Side-chain changes in a minibinder for bacterial enoyl-ACP reductase

The target, bacterial enoyl-[acyl-carrier-protein] reductase (NADH): MIMGVAKAALEASVRYMAEDLGKDGIRVNAISAGPIKTLAASGIGDFRYILKWNELNSPLRRNVTQEEVGRAALYLLSDLGSATTGEVLHVDAGYHIVGMKAVDAPDIAASKGE

The starting design, an 81-residue minibinder: SRDAELKRYVKRAVERAFRRYGIDADVLLMRGFRPDEDIIMVAAETRDGRQAFAMIPVDEYLEVDEEDLERAIEELVRSLR

Computed backbone of the complex, before any changes:
């Protein structure tokens, strides 16, 4: 709940700063990662539930790895991402689309950052 | 900005550890988040192209816990030695 509000504020800040700083050649992006067991994780029970829920419900039916998120970060930070700014890149096995109710929603894996 | 200060603090800590262990790697940092948790991602790449990654939780004050930072550093060092 509290982190949900912080996430929205971060996403808005990314877009605002990208607009504000783009004229100076500065790119601003962030990553929205799926759950990964971190070295800091100590809440084993609840976190195991979150990991399992994501595994069962994500489009790719798995959790992402720290390496996968890190490689996406390298893309955004390097010249490979030179035309990408204001982006919040989801690296979450597609889980972010699960909350889109599907009566008329297309299954569009290529949809950019919705 | 607090974000820049956080990144500088973490980057310097990682770079000091790499120097101590003889690791020659570029250190790159990016903010991100996971469900219910703000993070800073650390990516390191050696001159011969080996890569290591760590994630560190960031609290509501834009600070990292020192034990979390130390564990991330140990992971990066172990991966690049």
């Amino acid at each position: 709940m509290i982190m949900g509000v912080a996430k929205a504020a971060l996403e808005a800040s990314v877009r605002y700063m990208a607009e504000d700083l783009g004229k100076d050649g500065i790119r601003v992006n962030a990553i929205s990662a799926g759950p990964i067991k971190t070295l800091a994780a100590s809440g084993i029970g609840d976190f195991r539930y979150i990991l399992k829920w994501n595994e069962l419900n994500s489009p790719l039916r798995r959790n992402v790895t720290q390496e996968e998120v890190g490689r996406a970060a390298l893309y955004l930070l390097s010249d490979l991402g030179s035309a990408t700014t204001g982006e919040v890149l989801h690296v979450d096995a597609g889980y972010h689309i699960v909350g889109m109710k599907a009566v008329d929603a297309p299954d569009i894996a290529a949809s950019k950052g919705e | 900005s607090r974000d820049a200060e956080l990144k500088r603090y973490v980057k310097r800590a990682v770079e000091r550890a790499f120097r101590r262990y003889g690791i020659d790697a570029d250190v790159l940092l990016m903010r991100g988040f996971r469900p219910d948790e703000d993070i800073i991602m650390v990516a390191a790449e050696t001159r011969d192209g080996r890569q290591a990654f760590a994630m560190i939780p960031v609290d509501e004050y834009l600070e990292v816990d020192e034990e979390d930072l130390e564990r991330a550093i140990e992971e990066l060092v172990r991966s690049l030695r």

The target site includes a strand from Ala30 to Ala33, nearby loops, and helices bearing nonpolar residues such as Leu10, Phe47, Val69, Leu74 and Leu77. All structures and binding effects described here are computed, not measured. Each mutant is made from and compared with the incumbent, the best design so far. At first that is the starting design, which has no reliable modelled position on the target.

Problem: What does F53Q/A54Y do in the binder's third strand?

Solution: The mutant is a poorer predicted binder. One aromatic ring is removed and another added next door, but neither design docks reliably, so contacts offer no explanation.

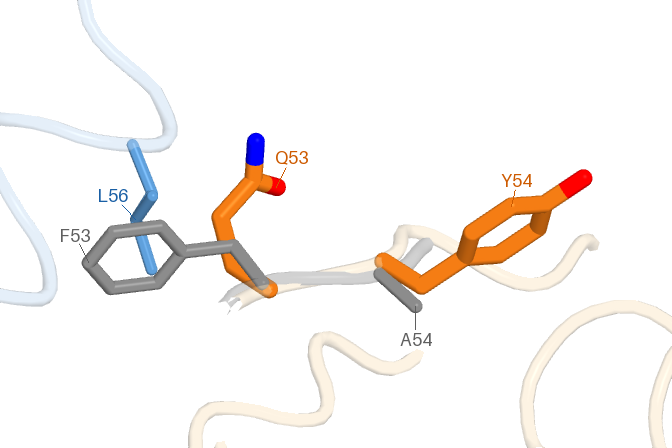
F53Q/A54Y near target Leu56, with the old binder laid onto the new pose; old side chains are gray, new ones orange and target residues blue. These views use one predicted model apiece and draw its polar contacts as dashes; the text goes by what most predictions agree on, which may be fewer bonds.

Problem: How does the loop change D36W fare?

Solution: It brings a predicted loss. A large aromatic group replaces a small acid, and the binder's placement stays uncertain.

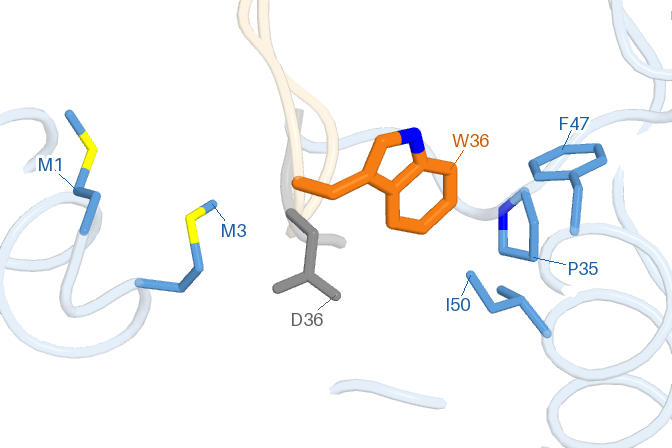
D36W with target Met1, Met3, Pro35, Phe47 and Ile50.

Problem: What follows from F33W in the first strand?

Solution: The predicted effect is neutral. The larger ring leaves the pose unresolved, and the starting design remains the incumbent.

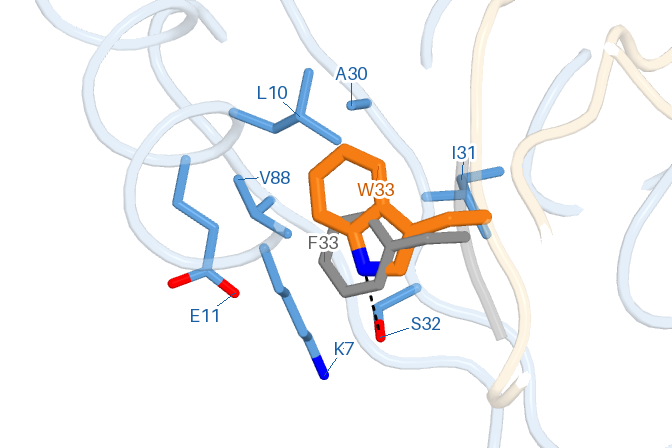
F33W with target residues including Lys7, Leu10 and Ile31.

Problem: What is the effect of L29F/D68K?

Solution: The predicted effect is negative. The first strand gains a ring and a charge reverses in the second helix, but their separate effects are unknown.

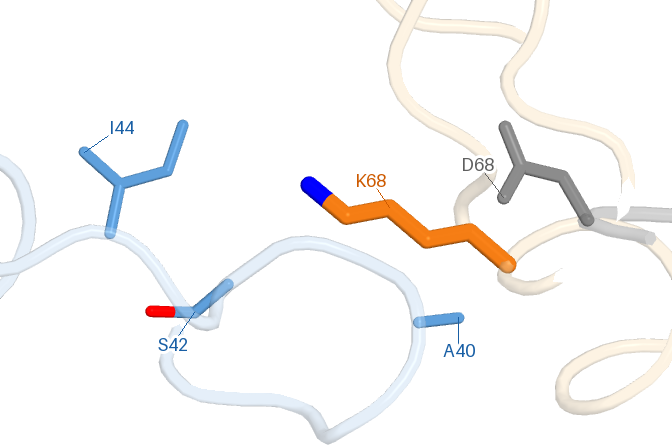
D68K with target Ala40, Ser42 and Ile44.

Problem: How does R31K, in the first strand, compare?

Solution: This is a poorer predicted binder. Lysine keeps the positive charge, hinting that charge alone does not replace arginine, though there is no dependable pose to consult.

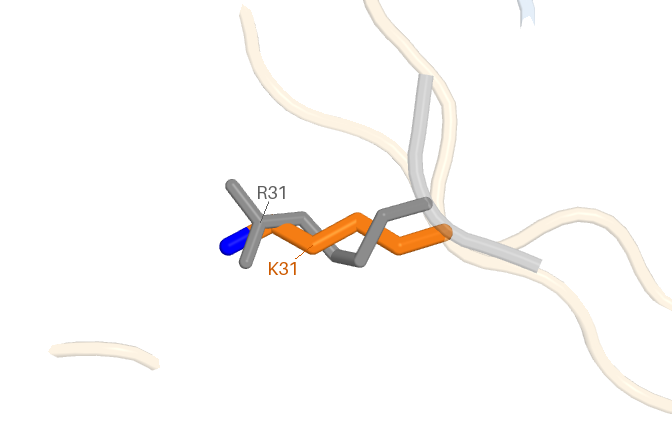
R31K, with no target residue close enough to draw.

Problem: What does M55L do in the third strand?

Solution: A predicted loss results. A branched nonpolar side chain replaces a flexible one, and the docking is too uncertain to show why that matters.

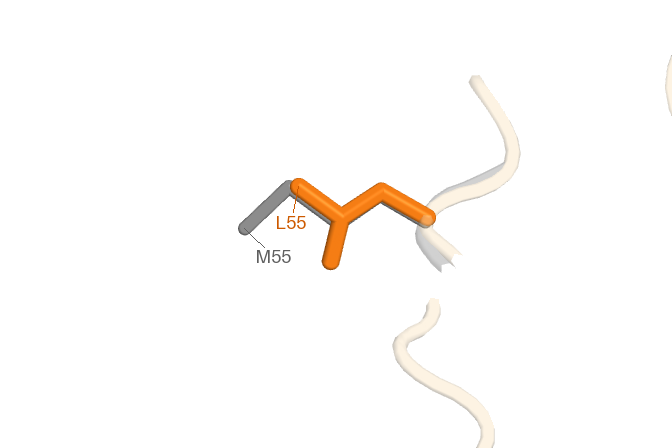
M55L, with the old binder laid onto the new pose and no target residue close enough to draw.

Problem: How does F53R/P57M, in the same strand, fare?

Solution: Its predicted effect is negative. Binder Phe53 again gives way to a polar residue, but with a second change present and no settled pose, the cause is open.

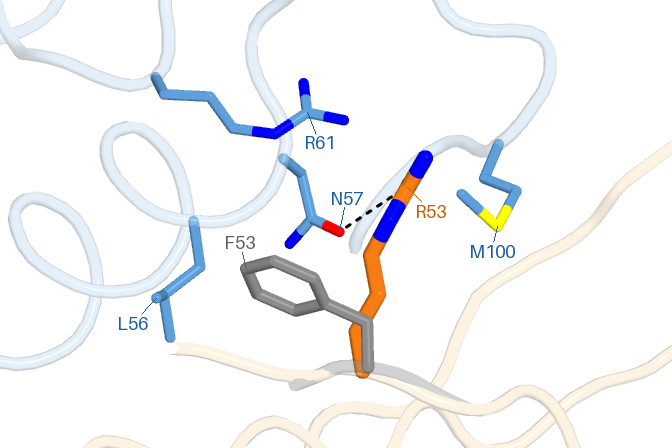
F53R with target Leu56, Asn57, Arg61 and Met100, the old binder laid onto the new pose.

Problem: What follows from L28G in the first strand?

Solution: The predicted gain is large, and this mutant becomes the incumbent. The binder now adopts a well-defined pose, its first strand forming backbone hydrogen bonds with target Ile31 and Ala33. Its Gly28 only grazes target Leu77, so the benefit probably comes from removing a side chain that obstructs the fit.

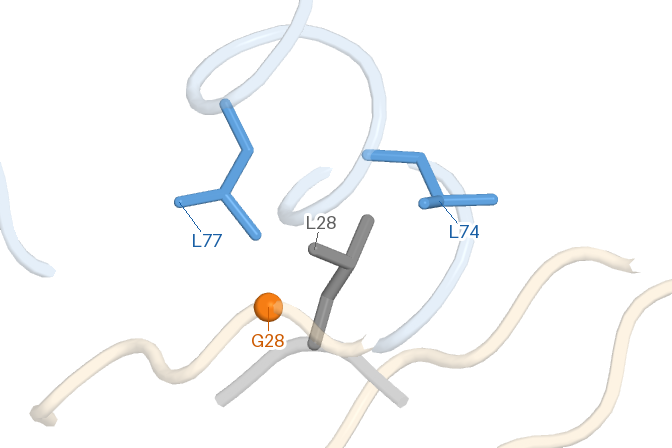
L28G with target Leu74 and Leu77.

Problem: What does M30L/F33R do further along that strand?

Solution: Predicted binding is about the same, so neither change is kept. Binder Leu30 holds methionine's contacts with target Ala30, Ile31, Ala73 and Leu76 but loses Asn29 and Leu77. Binder Arg33 gives up target Val88 and adds a hydrogen bond to Ser32, which may offset the reduced packing.

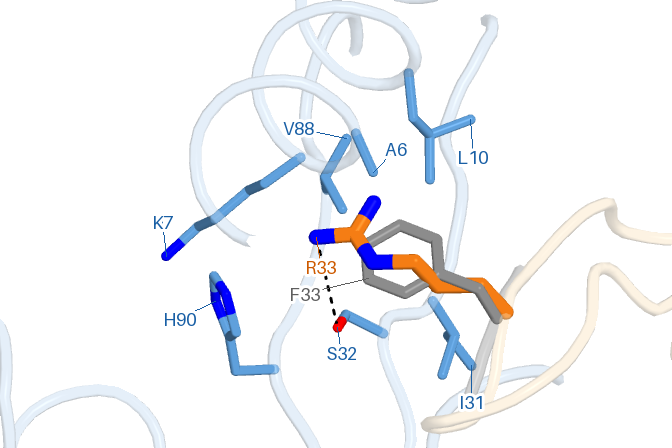
F33R with target residues including Lys7, Leu10, Ser32 and Val88.

Problem: How does F33L compare?

Solution: It makes a poorer predicted binder. Leucine keeps the backbone hydrogen bonds and the contacts with target Lys7 and Leu10, but trades Ser32 and Val88 for Met3. Binder Arg31 also leaves target Leu10. The smaller side chain may fill this surface less well.

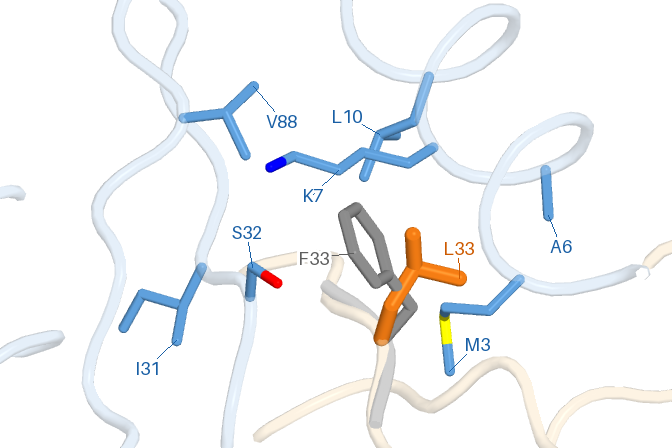
F33L with target residues including Met3, Lys7, Leu10 and Val88.

Problem: What is the effect of V27I/G28A?

Solution: A large predicted loss follows, and the pose becomes uncertain again. Binder Val27 has no steady target contact, while Gly28 lies beside target Leu77. Crowding by alanine's methyl group would fit the result with leucine there, although V27I may contribute.

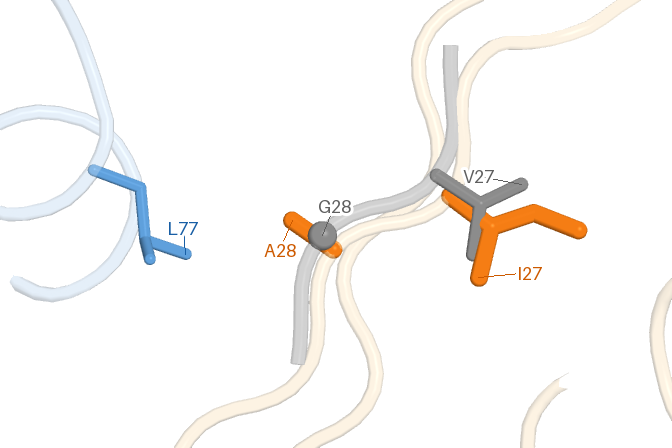
V27I/G28A with target Leu77.

Problem: How does R31M fare?

Solution: The mutant is a far poorer predicted binder. Methionine retains the backbone hydrogen bond to target Ile31 but lacks arginine's contact with Leu10. Binder Met41 also parts from target Gly70, suggesting a wider shift in the fit.

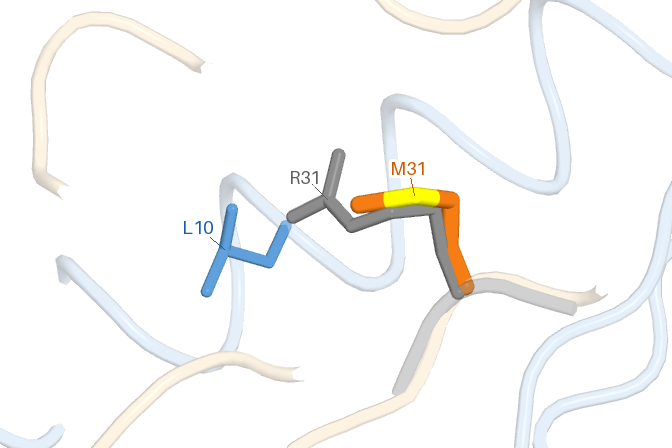
R31M with target Leu10.

Problem: And what does R31Q do?

Solution: The predicted effect is negative. Again the backbone bond survives and the contact with target Leu10 goes, and here binder Met55 loses target Val69. Arginine's long reach and flat charged tip may matter together, since lysine, methionine and glutamine all fall short.

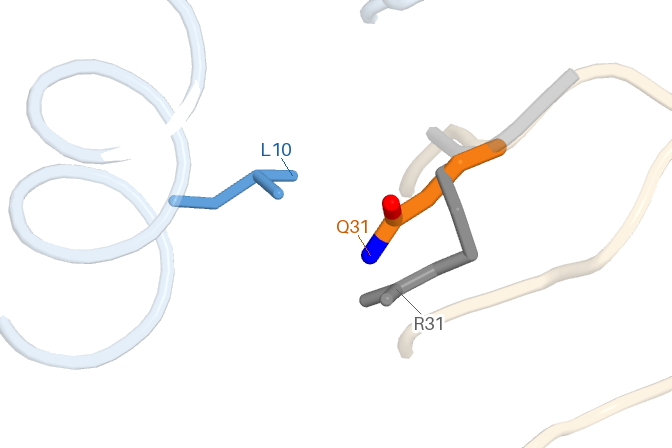
R31Q with target Leu10.

Problem: What follows from D3E/R34P, in the first helix and a loop?

Solution: This is a better predicted binder and the new incumbent. Binder Glu3 brushes target Met17, where aspartate has no steady contact, and Pro34 rests on target Ala33 as arginine does. Binder Phe33 exchanges target Ser32 and Val88 for Ala30. Binder Arg31 loses target Leu10, so that contact may not explain arginine's value. Proline may stiffen the loop, but neither change is tested alone.

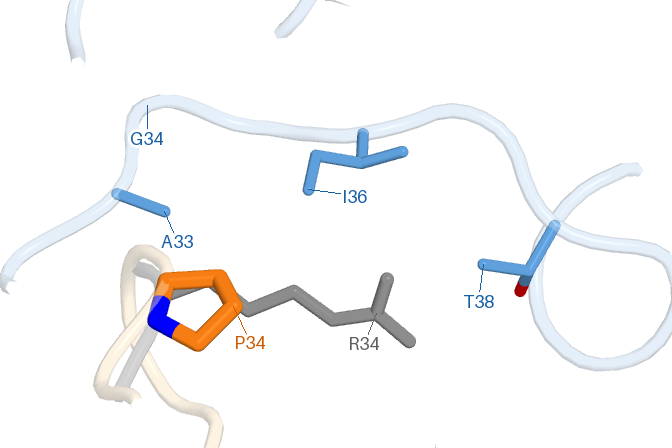
R34P with target Ala33, Gly34, Ile36 and Thr38.

Problem: What does G32V/E37R do in the first strand and the following loop?

Solution: The predicted effect is strongly positive, and both changes enter the incumbent. Where glycine only skims target Ile31, valine nestles against Ile31 and Val69. Where glutamate grazes target Met3, arginine lies against Gly43 and Phe47, and binder Pro35 gains target Ile50. Filling a nonpolar gap and placing arginine by an aromatic ring could both help, but the credit cannot be divided.

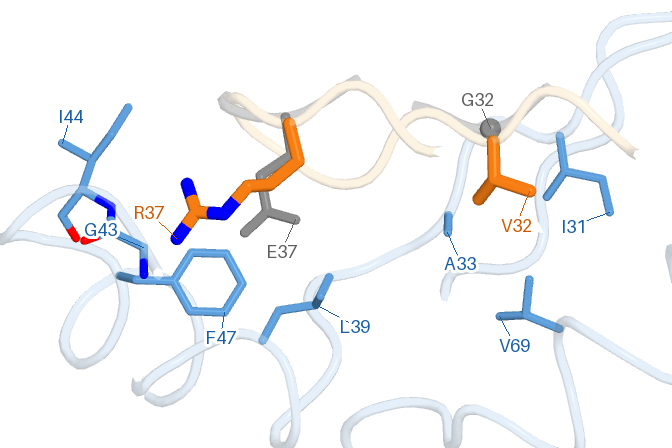
G32V/E37R with target residues including Ile31, Gly43, Phe47 and Val69.

Problem: How does F33I/F53N compare?

Solution: There is no clear predicted gain or loss, and the incumbent stays. Binder Ile33 keeps its backbone bonds and target Leu10 but loses Ala30. Binder Asn53 sheds the ring's contacts with target Glu67, Arg71 and Leu74 while adding a hydrogen bond to Gln66. Binder Arg37 also bonds to the backbone of target Leu39, so polar contacts may compensate for lost packing.

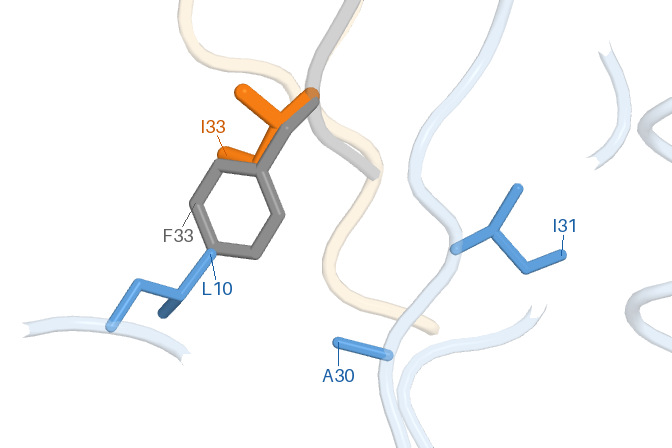
F33I with target Leu10, Ala30 and Ile31.

Problem: What is the effect of A54T in the third strand?

Solution: Predicted binding is essentially unchanged, and alanine stays. Both residues only just reach target Gln66, which probably leaves threonine's extra groups little to do.

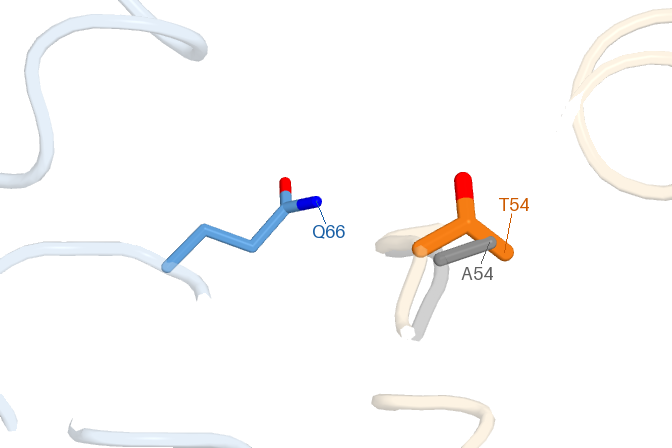
A54T with target Gln66.

Problem: How does the loop change P35M fare?

Solution: The predicted effect is neutral, so it is not carried forward. Methionine covers target Gly34, Pro35 and Ile50 as proline does, and adds a backbone hydrogen bond with Ala33. Greater loop flexibility may cancel that benefit.

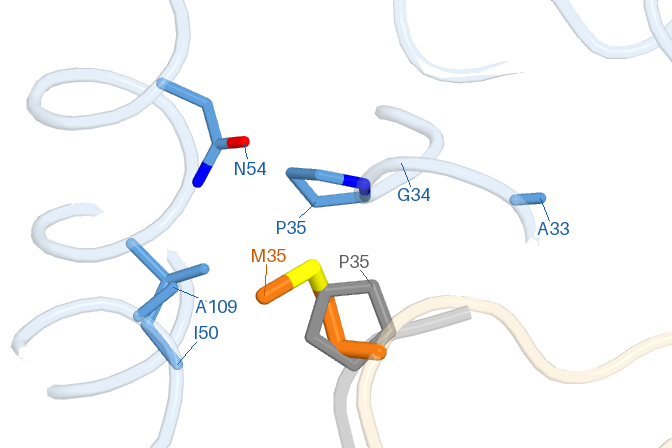
P35M with target residues including Ala33, Gly34, Pro35 and Ile50.

The best design overall carries D3E/L28G/G32V/R34P/E37R and is a far better predicted binder than the start, with a confidently modelled interface.

Its sequence: SREAELKRYVKRAVERAFRRYGIDADVGLMRVFPPDRDIIMVAAETRDGRQAFAMIPVDEYLEVDEEDLERAIEELVRSLR

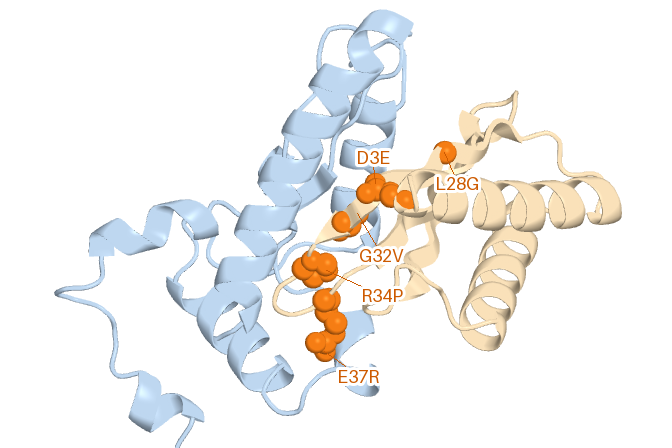
The final complex, with the target pale blue, the binder pale orange and side chains that differ from the start as orange spheres.

Against this target, the predictions favor a binder strand that pairs with the target's, through backbone bonds from binder Arg31 and Phe33 to target Ile31 and Ala33. Along it they favor glycine at 28, apparently for clearance, and arginine at 31. Nonpolar side chains supply the packing: binder Met30 against target Ala73, Leu76 and Leu77, binder Val32 against target Ile31 and Val69, and binder Phe33 against target Leu10.

In the favored loop, binder Pro34, Pro35 and Arg37 meet target Leu39, Ile50 and Phe47 respectively. Binder Met41, Ala43, Gln51, Phe53 and Met55 lay a mostly nonpolar surface over the target helix from Gln66 to Leu74. Binder positions 30, 33 and 53 accept some alternatives in paired changes, and 35 and 54 tolerate methionine and threonine respectively. The predictions argue against bulk at binder position 28, replacing Arg31, leucine at 33 and, on weaker structural evidence, leucine at 55 or tryptophan at 36.